# Minibinder design against a Burkholderia DUF7448 protein

This site on the DUF7448 domain-containing protein from the Burkholderia cepacia complex poses a mixed chemical problem. Tyrosine and tryptophan rings offer surfaces to bury, but they lie among aspartates, serines and glycine backbone, whose polar groups need water or a hydrogen-bonding partner. The structures and outcomes below are all model predictions, and none has been checked by experiment.

Target sequence: MNLDLLLGRVVLEIRMQPGEERMQFLCEDGDRVDFVTDADCCSETWFADIVGVQALIGSAITLAEWVDVPDAEDGRSRQESDSFYGFRIFTAKGCCDFVYRNSSNGYYGGSCALVVNGAGERWHSRFLLPEIDTTTWVQITEDFSA

Starting binder, 84 residues: NRGEAVREYDRLRDEALRDGDEEALAEFRRLLRENRGNESLRKKARKFVDRYYKDEKTGSLDPELERRKPRLEALVEEAERFLQ

Co-folded model of the target and the binder:
Amino acid sequence: MNLDLLLGRVVLEIRMQPGEERMQFLCEDGDRVDFVTDADCCSETWFADIVGVQALIGSAITLAEWVDVPDAEDGRSRQESDSFYGFRIFTAKGCCDFVYRNSSNGYYGGSCALVVNGAGERWHSRFLLPEIDTTTWVQITEDFSA
Amino acid sequence: NRGEAVREYDRLRDEALRDGDEEALAEFRRLLRENRGNESLRKKARKFVDRYYKDEKTGSLDPELERRKPRLEALVEEAERFLQ
Repeated sequence: MNLDLLLGRVVLEIRMQPGEERMQFLCEDGDRVDFVTDADCCSETWFADIVGVQALIGSAITLAEWVDVPDAEDGRSRQESDSFYGFRIFTAKGCCDFVYRNSSNGYYGGSCALVVNGAGERWHSRFLLPEIDTTTWVQITEDFSA
Repeated sequence: NRGEAVREYDRLRDEALRDGDEEALAEFRRLLRENRGNESLRKKARKFVDRYYKDEKTGSLDPELERRKPRLEALVEEAERFLQ
């Protein structure tokens, strides 16, 4: 997943699917950027934390990068073992940190694909997501936890 | 960068284990070799190895993983080599 696809975008809204498996940025130019988590049939992957939302909204993205997220024992594990993944988005106003996590049996983890206007790529291939109505999703306007 | 290495570790392990992808196993080995000083990866590898031997000793390995045992053992071997 290439976070450089975010550069220069101005995010007006962040929408979170109930269940937190998919998040959408609605951009000023009408572009939609979806973050789609994935997990094997026996684990769960979801967006667990977003910090600094106000630094992201309305300002052009200047940098986006993957970050190392320490393990945490915070009572939110859903199974036996959690894996933590993060990325940070910078603007002139500061940064916004995103954490998605997977809860599993300890042998597998989770993933996330970045999808621009329905066109996405996993490691091996390109794919298309159907256009759906996301206006009923939860709008994220401040720090978020699930 | 370090966040990418953690993501790649999990992706490559999962593809080697789930799909039997020999290229993913080779890339997993390369990732570990290129990141020998990465403490987050060392912690992940330790947990993975410790979990495997616990399950092996107690006979608790889940049937899906038993079916994939040669792949699992290959990954454990690489993680052990990395931890040495």

The binder's helix 1 runs past target Trp66, Tyr85, Tyr108 and Trp123, while helices 3 and 4 gather around the target loop bearing Tyr107 and Tyr108. Each step makes one or more swaps in the binder and is compared with the parent sequence, the best design up to that point.

Step 1. D62P replaces a binder loop aspartate that only grazes target Asn105. The swap is predicted to be tolerated, with no real gain. Proline rests against target Tyr107, but this added contact seems to count for little, and the parent sequence stays.

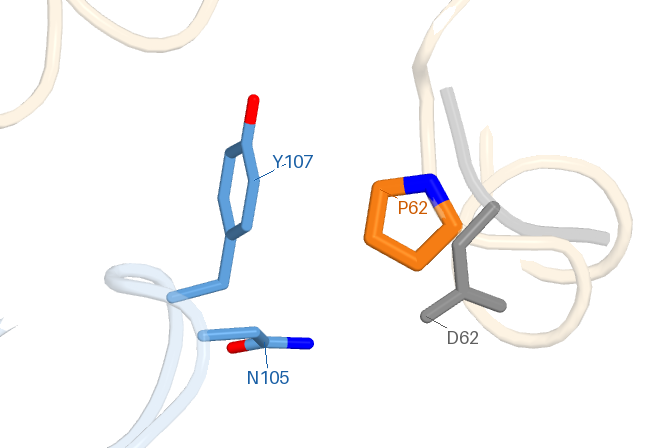
D62P beside target Asn105 and Tyr107, with the old side chain in gray, the new one in orange and target residues in blue. Throughout, dashed lines are the polar contacts of just the one model drawn; the discussion ignores those that don't recur across predictions.

Step 2. In R13F/A24Y/R68I, binder Arg13 (helix 1) and Arg68 (helix 4) start out hydrogen-bonded to the target's Tyr107 backbone and Tyr108, respectively. Arg13 also lies against that Tyr108, and binder Ala24 (helix 2) skims target Trp123. The variant severely underperforms in silico and is dropped. No reliable binding arrangement emerges. Removing two donors to the tyrosine loop is a plausible cause, though the swaps cannot be separated.

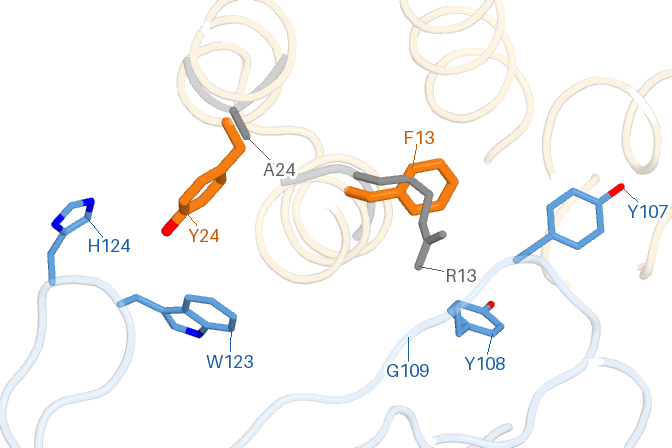
R13F and A24Y with target Tyr107, Tyr108, Gly109, Trp123 and His124.

Step 3. R51V alters a well-connected residue in helix 3. Binder Arg51 forms a salt bridge with target Glu80, hydrogen-bonds to the target's Asn105 backbone, and meets target Tyr107 through both packing and a hydrogen bond from its own backbone. Predicted affinity decreases sharply, so the swap is discarded. The complex cannot be modelled with confidence. Valine may be too short to replace the arginine's packing, and its β-branched shape suits helices poorly.

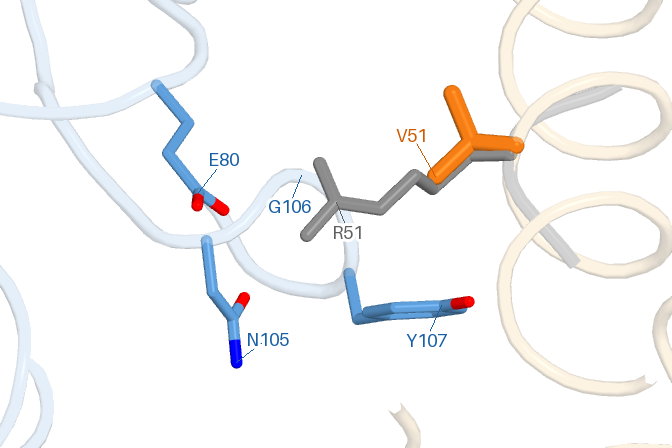
R51V, laid onto the parent sequence's pose, with target Glu80, Asn105, Gly106 and Tyr107.

Step 4. G3W/E27L/R51I changes the same arginine along with two marginal binder residues: Gly3 (helix 1), near target Trp66, Val67 and Asp68, and Glu27 (helix 2), near target Trp123. The result is a large predicted loss, and nothing is kept. The new tryptophan covers all three of its neighbors, Leu27 finds no lasting partner, and Ile51 lies on target Gly106 and Tyr107 with its backbone bond intact. However, the arginine's side-chain bonds go, as do hydrogen bonds to target Trp66, Ser83 and Gly109. The bulky tryptophan or the branched isoleucine may be shifting the fit.

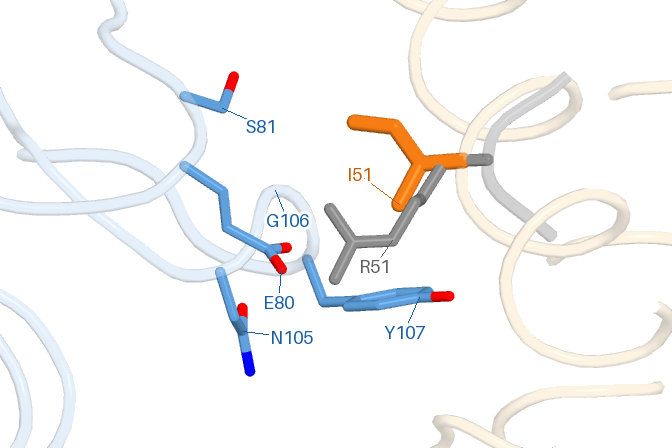
R51I with target Glu80, Ser81, Asn105, Gly106 and Tyr107.

Step 5. N1S/A24L/E27R replaces the binder's first residue, which hydrogen-bonds to the backbone of target Trp66, and two helix 2 residues at the fringe of target Trp123. The set is computed to be unfavorable and is left behind. Ser1 loses the bond, the other two gain no real contact, and binder Leu65 slips off target Tyr108. Contacts appear to be surrendered for nothing in return.

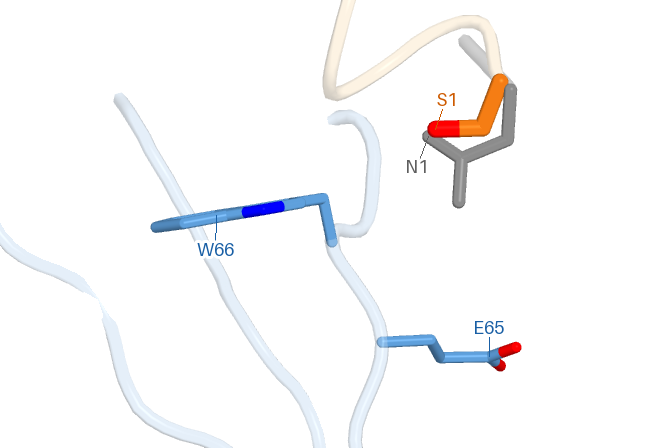
N1S near target Glu65 and Trp66.

Step 6. R7F/R11K/L17F changes three helix 1 residues that lie on target Trp66, Trp123 and Tyr108, respectively. This variant underperforms the parent sequence in silico and is not retained. All three keep their partners, and Phe7 also reaches target Tyr100 and Ser111. Binder residues 13, 14 and 61 lose packing on the tyrosine loop, which may outweigh the added aromatic contact.

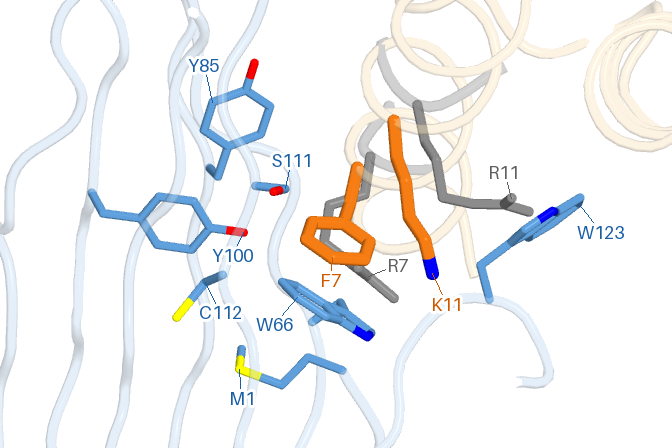
R7F and R11K among target Trp66, Tyr85, Tyr100, Ser111 and Trp123.

Step 7. E15N removes the charge from a helix 1 residue resting on target Trp123. Predicted affinity is essentially unchanged, and the parent sequence stands. Asparagine keeps the contact, while binder Asp21 and Glu23 pick up hydrogen bonds to target Trp123 and His124. These may be too exposed to water to add much.

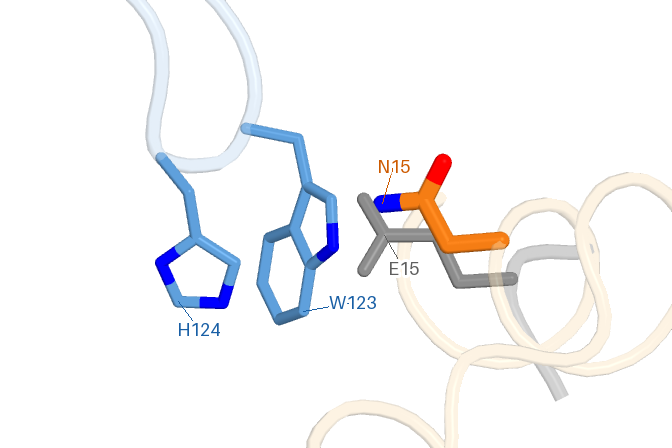
E15N with target Trp123 and His124.

Step 8. N1D/F48G/R51H affects binder Asn1's bond to target Trp66, binder Phe48's packing from helix 3 onto target Tyr107, and the Arg51 network. The combination is predicted to be highly damaging and is rejected. It yields no trustworthy pose. Glycine removes an aromatic ring and tends to loosen a helix, making it a reasonable suspect, although either other swap could contribute.

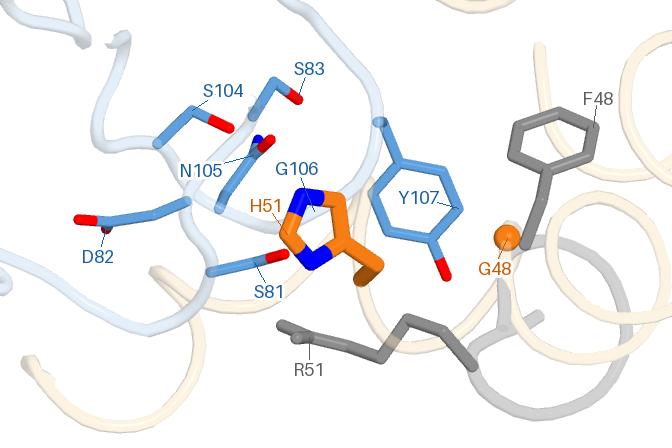
R51H and F48G, laid onto the parent sequence's pose, with target residues Ser81 to Ser83 and Ser104 to Tyr107.

Step 9. R7P/E15R/R51L replaces binder Arg7 on target Trp66, binder Glu15 on target Trp123, and binder Arg51 between target Glu80 and the tyrosine loop. Predicted affinity increases substantially, and this becomes the parent sequence. Pro7 touches both Trp66 and Tyr85 of the target, and Arg15 stays on the other tryptophan. Leu51 lies against target Gly106 and Tyr107 and keeps its backbone bond. The salt bridges to target Glu80 and Asp40 both disappear, so neither is essential here. Compact nonpolar groups plausibly suit these rings, and leucine fits a helix better than valine or isoleucine. Still, Ile51 makes the same contacts in step 4, and no single swap can take the credit.

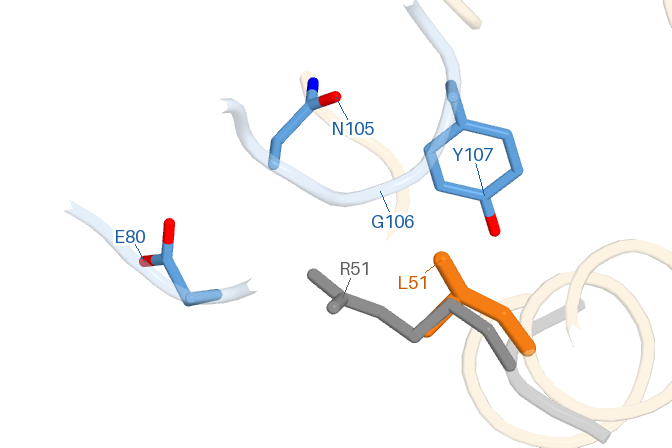
R51L with target Glu80, Asn105, Gly106 and Tyr107.

Step 10. V6Y/L61D/L65M changes binder Val6 (helix 1) on target Tyr85, Leu61 (loop) on target Tyr107, and Leu65 (helix 4) on target Tyr107 and Tyr108. A heavy predicted loss rules the set out. Tyr6 and Met65 keep their partners, but Asp61 makes no stable contact, and binder Pro7 and Glu64 leave target Tyr85 and Tyr108, respectively. Putting a charge in the greasy cover of Tyr107 is one likely cost, which a new salt bridge to target Asp40 does not offset.

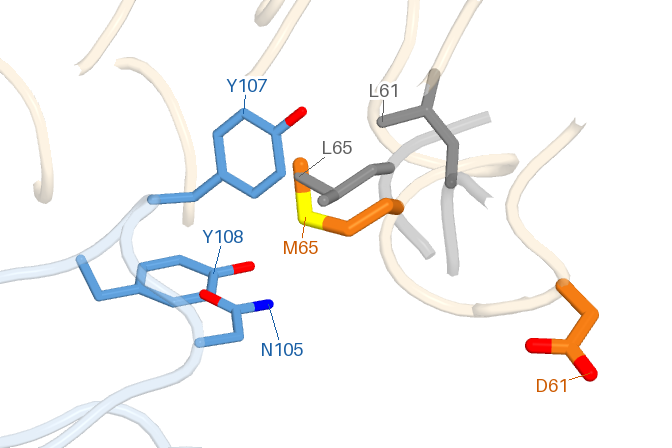
L65M and L61D with target Asn105, Tyr107 and Tyr108.

Step 11. D14L replaces a helix 1 aspartate that sits against target Tyr108 and Gly109 and hydrogen-bonds to the glycine's backbone. The swap is computed to be strongly unfavorable and is not adopted. Leucine touches target Asp40 and Tyr108 but leaves the glycine. Contacts at the start of the helix also rearrange, with binder residues 4, 6 and 7 losing packing, which suggests that the helix sits differently.

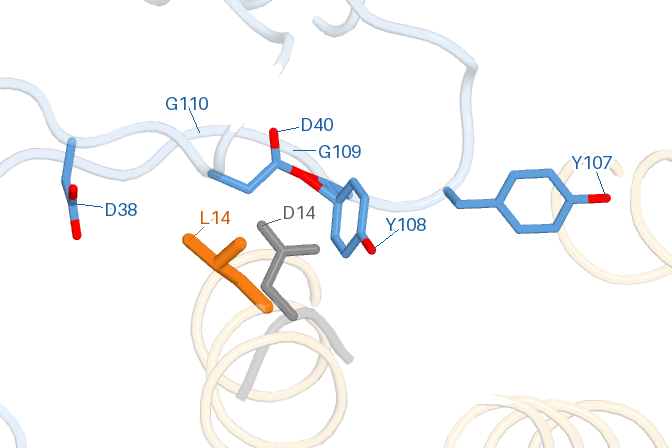
D14L with target Asp38, Asp40 and Tyr107 to Gly110.

Step 12. D14Y tries an aromatic side chain in place of that Gly109-bound aspartate. Predicted affinity decreases, though less steeply, and the aspartate stays. Tyrosine hydrogen-bonds to target Asp40 and touches target Tyr108, while binder Arg13 and Glu64 come off that ring. Like leucine, it abandons target Gly109, which may be their shared cost.

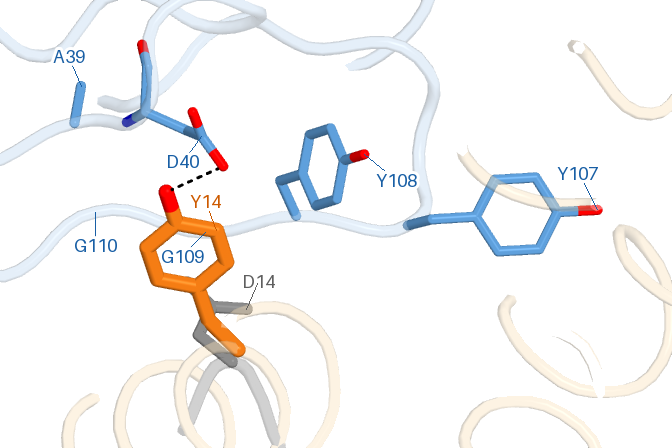
D14Y with target Ala39, Asp40 and Tyr107 to Gly110.

Step 13. G3A adds a methyl group where the binder's glycine scarcely reaches target Trp66, Val67 and Asp68. The swap is predicted to be advantageous and joins the parent sequence. Alanine settles against the tryptophan and valine, probably filling a small gap while steadying the start of helix 1.

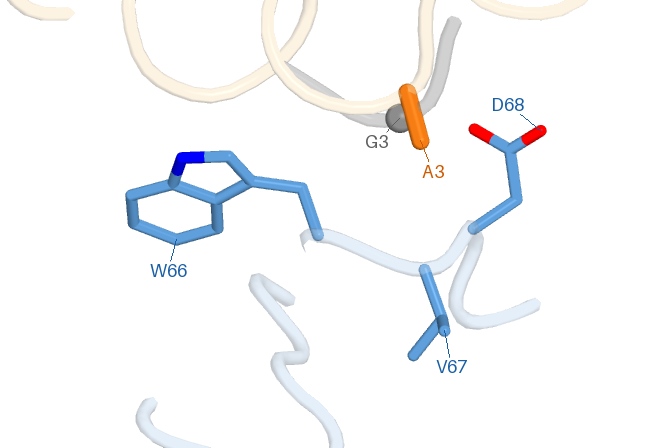
G3A with target Trp66, Val67 and Asp68.

Step 14. E64V changes a helix 4 glutamate that now only brushes target Tyr108. The variant performs on a par with the parent sequence in silico and is not taken up. Valine makes only glancing contact with target Cys42 and Tyr108, consistent with a peripheral position.

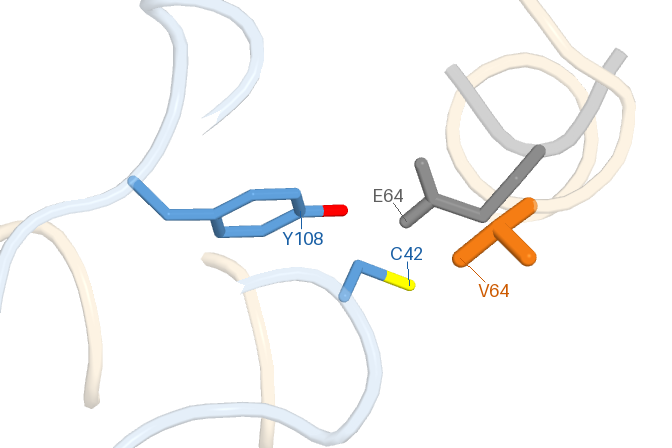
E64V near target Cys42 and Tyr108.

Step 15. R15A trims the binder arginine lying on target Trp123. The predicted effect is neutral, so Arg15 remains. Alanine hardly reaches the ring, implying that this contact is dispensable and that the gain in step 9 probably owes more to the other swaps.

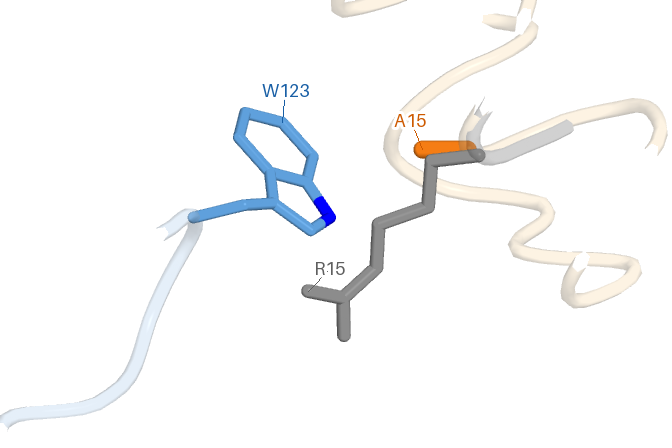
R15A beside target Trp123.

Step 16. D14F returns to the binder aspartate on target Tyr108 and Gly109. It is predicted to be tolerated but no better, and the parent sequence is unchanged. Phenylalanine spreads across target Asp38 to Asp40 and Gly109 to Ser111. Unlike leucine and tyrosine, it stays on the glycine, so broad packing may compensate for the lost hydrogen bond. The comparison is imperfect because Ala3 is now present.

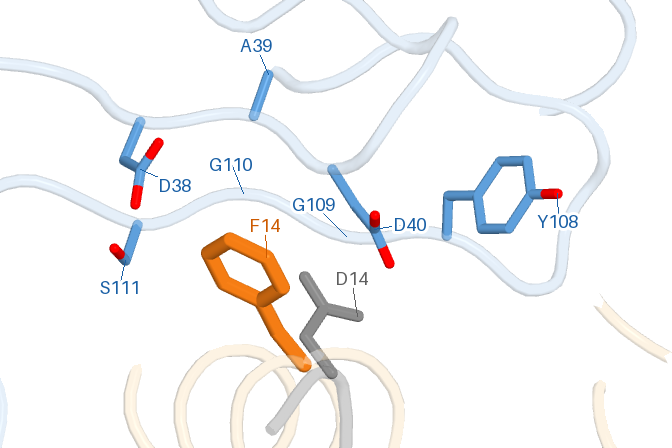
D14F with target Asp38 to Asp40 and Tyr108 to Ser111.

Step 17. R13E reverses the charge of the binder residue bonded to the backbone of target Tyr107. The outcome is a major predicted loss, and Arg13 is retained. Glutamate makes little contact, and binder Leu65 and Arg68 lose their hold on target Tyr108. A carboxylate cannot donate to a backbone carbonyl and may also be repelled by this acidic target.

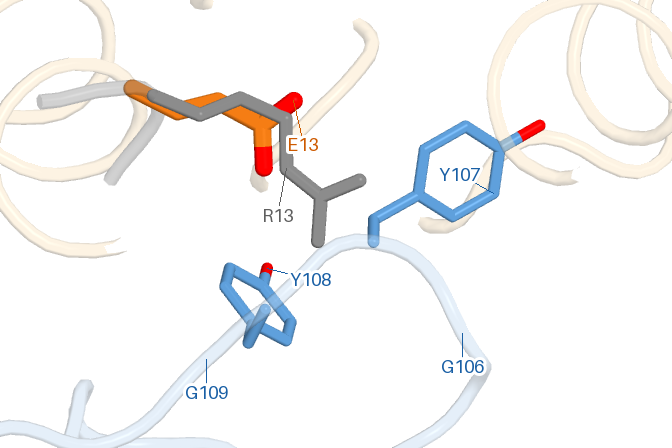
R13E with target Gly106 to Gly109.

Step 18. D10Y replaces a helix 1 aspartate that hydrogen-bonds to target Ser83 and Tyr85 and lies against target Tyr85 and Gly109. Predicted affinity holds about level, and the swap is not carried forward. Tyrosine packs against all three, while binder Arg13 and Asp14 gain bonds to the target backbone at Gly106 and Gly110. These additions seem to balance the lost hydrogen bonds.

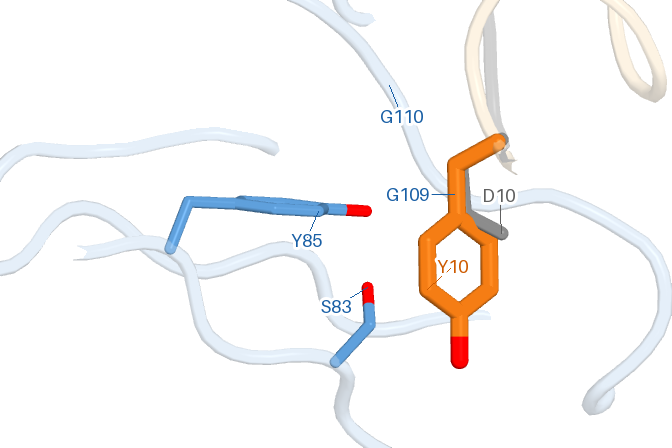
D10Y with target Ser83, Tyr85, Gly109 and Gly110.

Step 19. R11Y/Y52V/D55W changes binder Arg11 on target Trp123 and two helix 3 residues: Tyr52, just within reach of target Tyr107, and Asp55, hydrogen-bonded to it. The variant underperforms by a wide margin in silico and is set aside. Each new side chain packs on the corresponding ring, but the hydrogen bonds from binder positions 51 and 55 to Tyr107 both vanish. That polar loss may be responsible, though no swap is isolated.

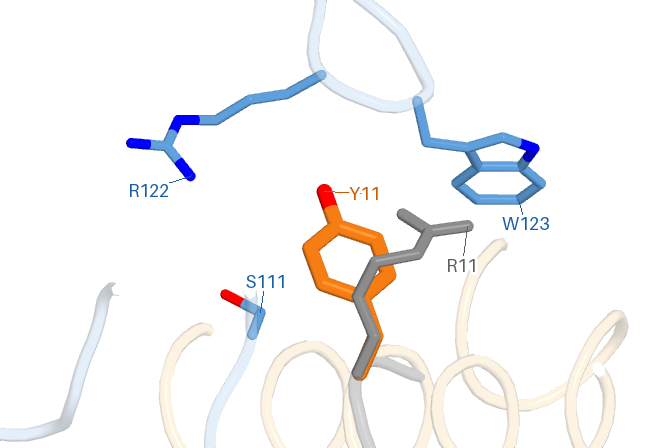
R11Y with target Ser111, Arg122 and Trp123.

The best design overall is G3A/R7P/E15R/R51L, from steps 9 and 13. It far outperforms the starting binder in silico, and its interface is modelled with confidence.

Final sequence: NRAEAVPEYDRLRDRALRDGDEEALAEFRRLLRENRGNESLRKKARKFVDLYYKDEKTGSLDPELERRKPRLEALVEEAERFLQ

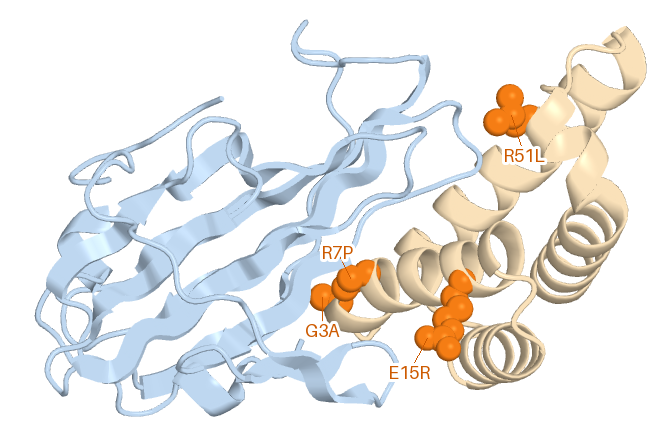
The final complex, with the target in pale blue, the binder in pale orange and the side chains that differ from the start as orange spheres.

The predictions favor a binder that encloses target Tyr107 and Tyr108 while satisfying their polar groups. Binder Leu17, Phe48, Leu51, Leu61, Leu65 and Leu72 supply the nonpolar cover, and Arg13, Asp55, Arg68 and the backbone at position 51 supply hydrogen bonds. Of these, the positively charged donor at 13 has particularly direct support. Near target Trp66, compact residues are favored: alanine at binder position 3 and, less certainly, proline at 7. Positions 10 and 14 accept aspartate or a ring that stays against target Gly109 (tyrosine at 10, phenylalanine at 14), while 15, 62 and 64 appear permissive.

The models argue against glutamate at binder position 13, valine at 51, and leucine or tyrosine at 14. Combined swaps also suggest avoiding any change that strips packing or hydrogen bonds from target Tyr107, even when it adds aromatic bulk.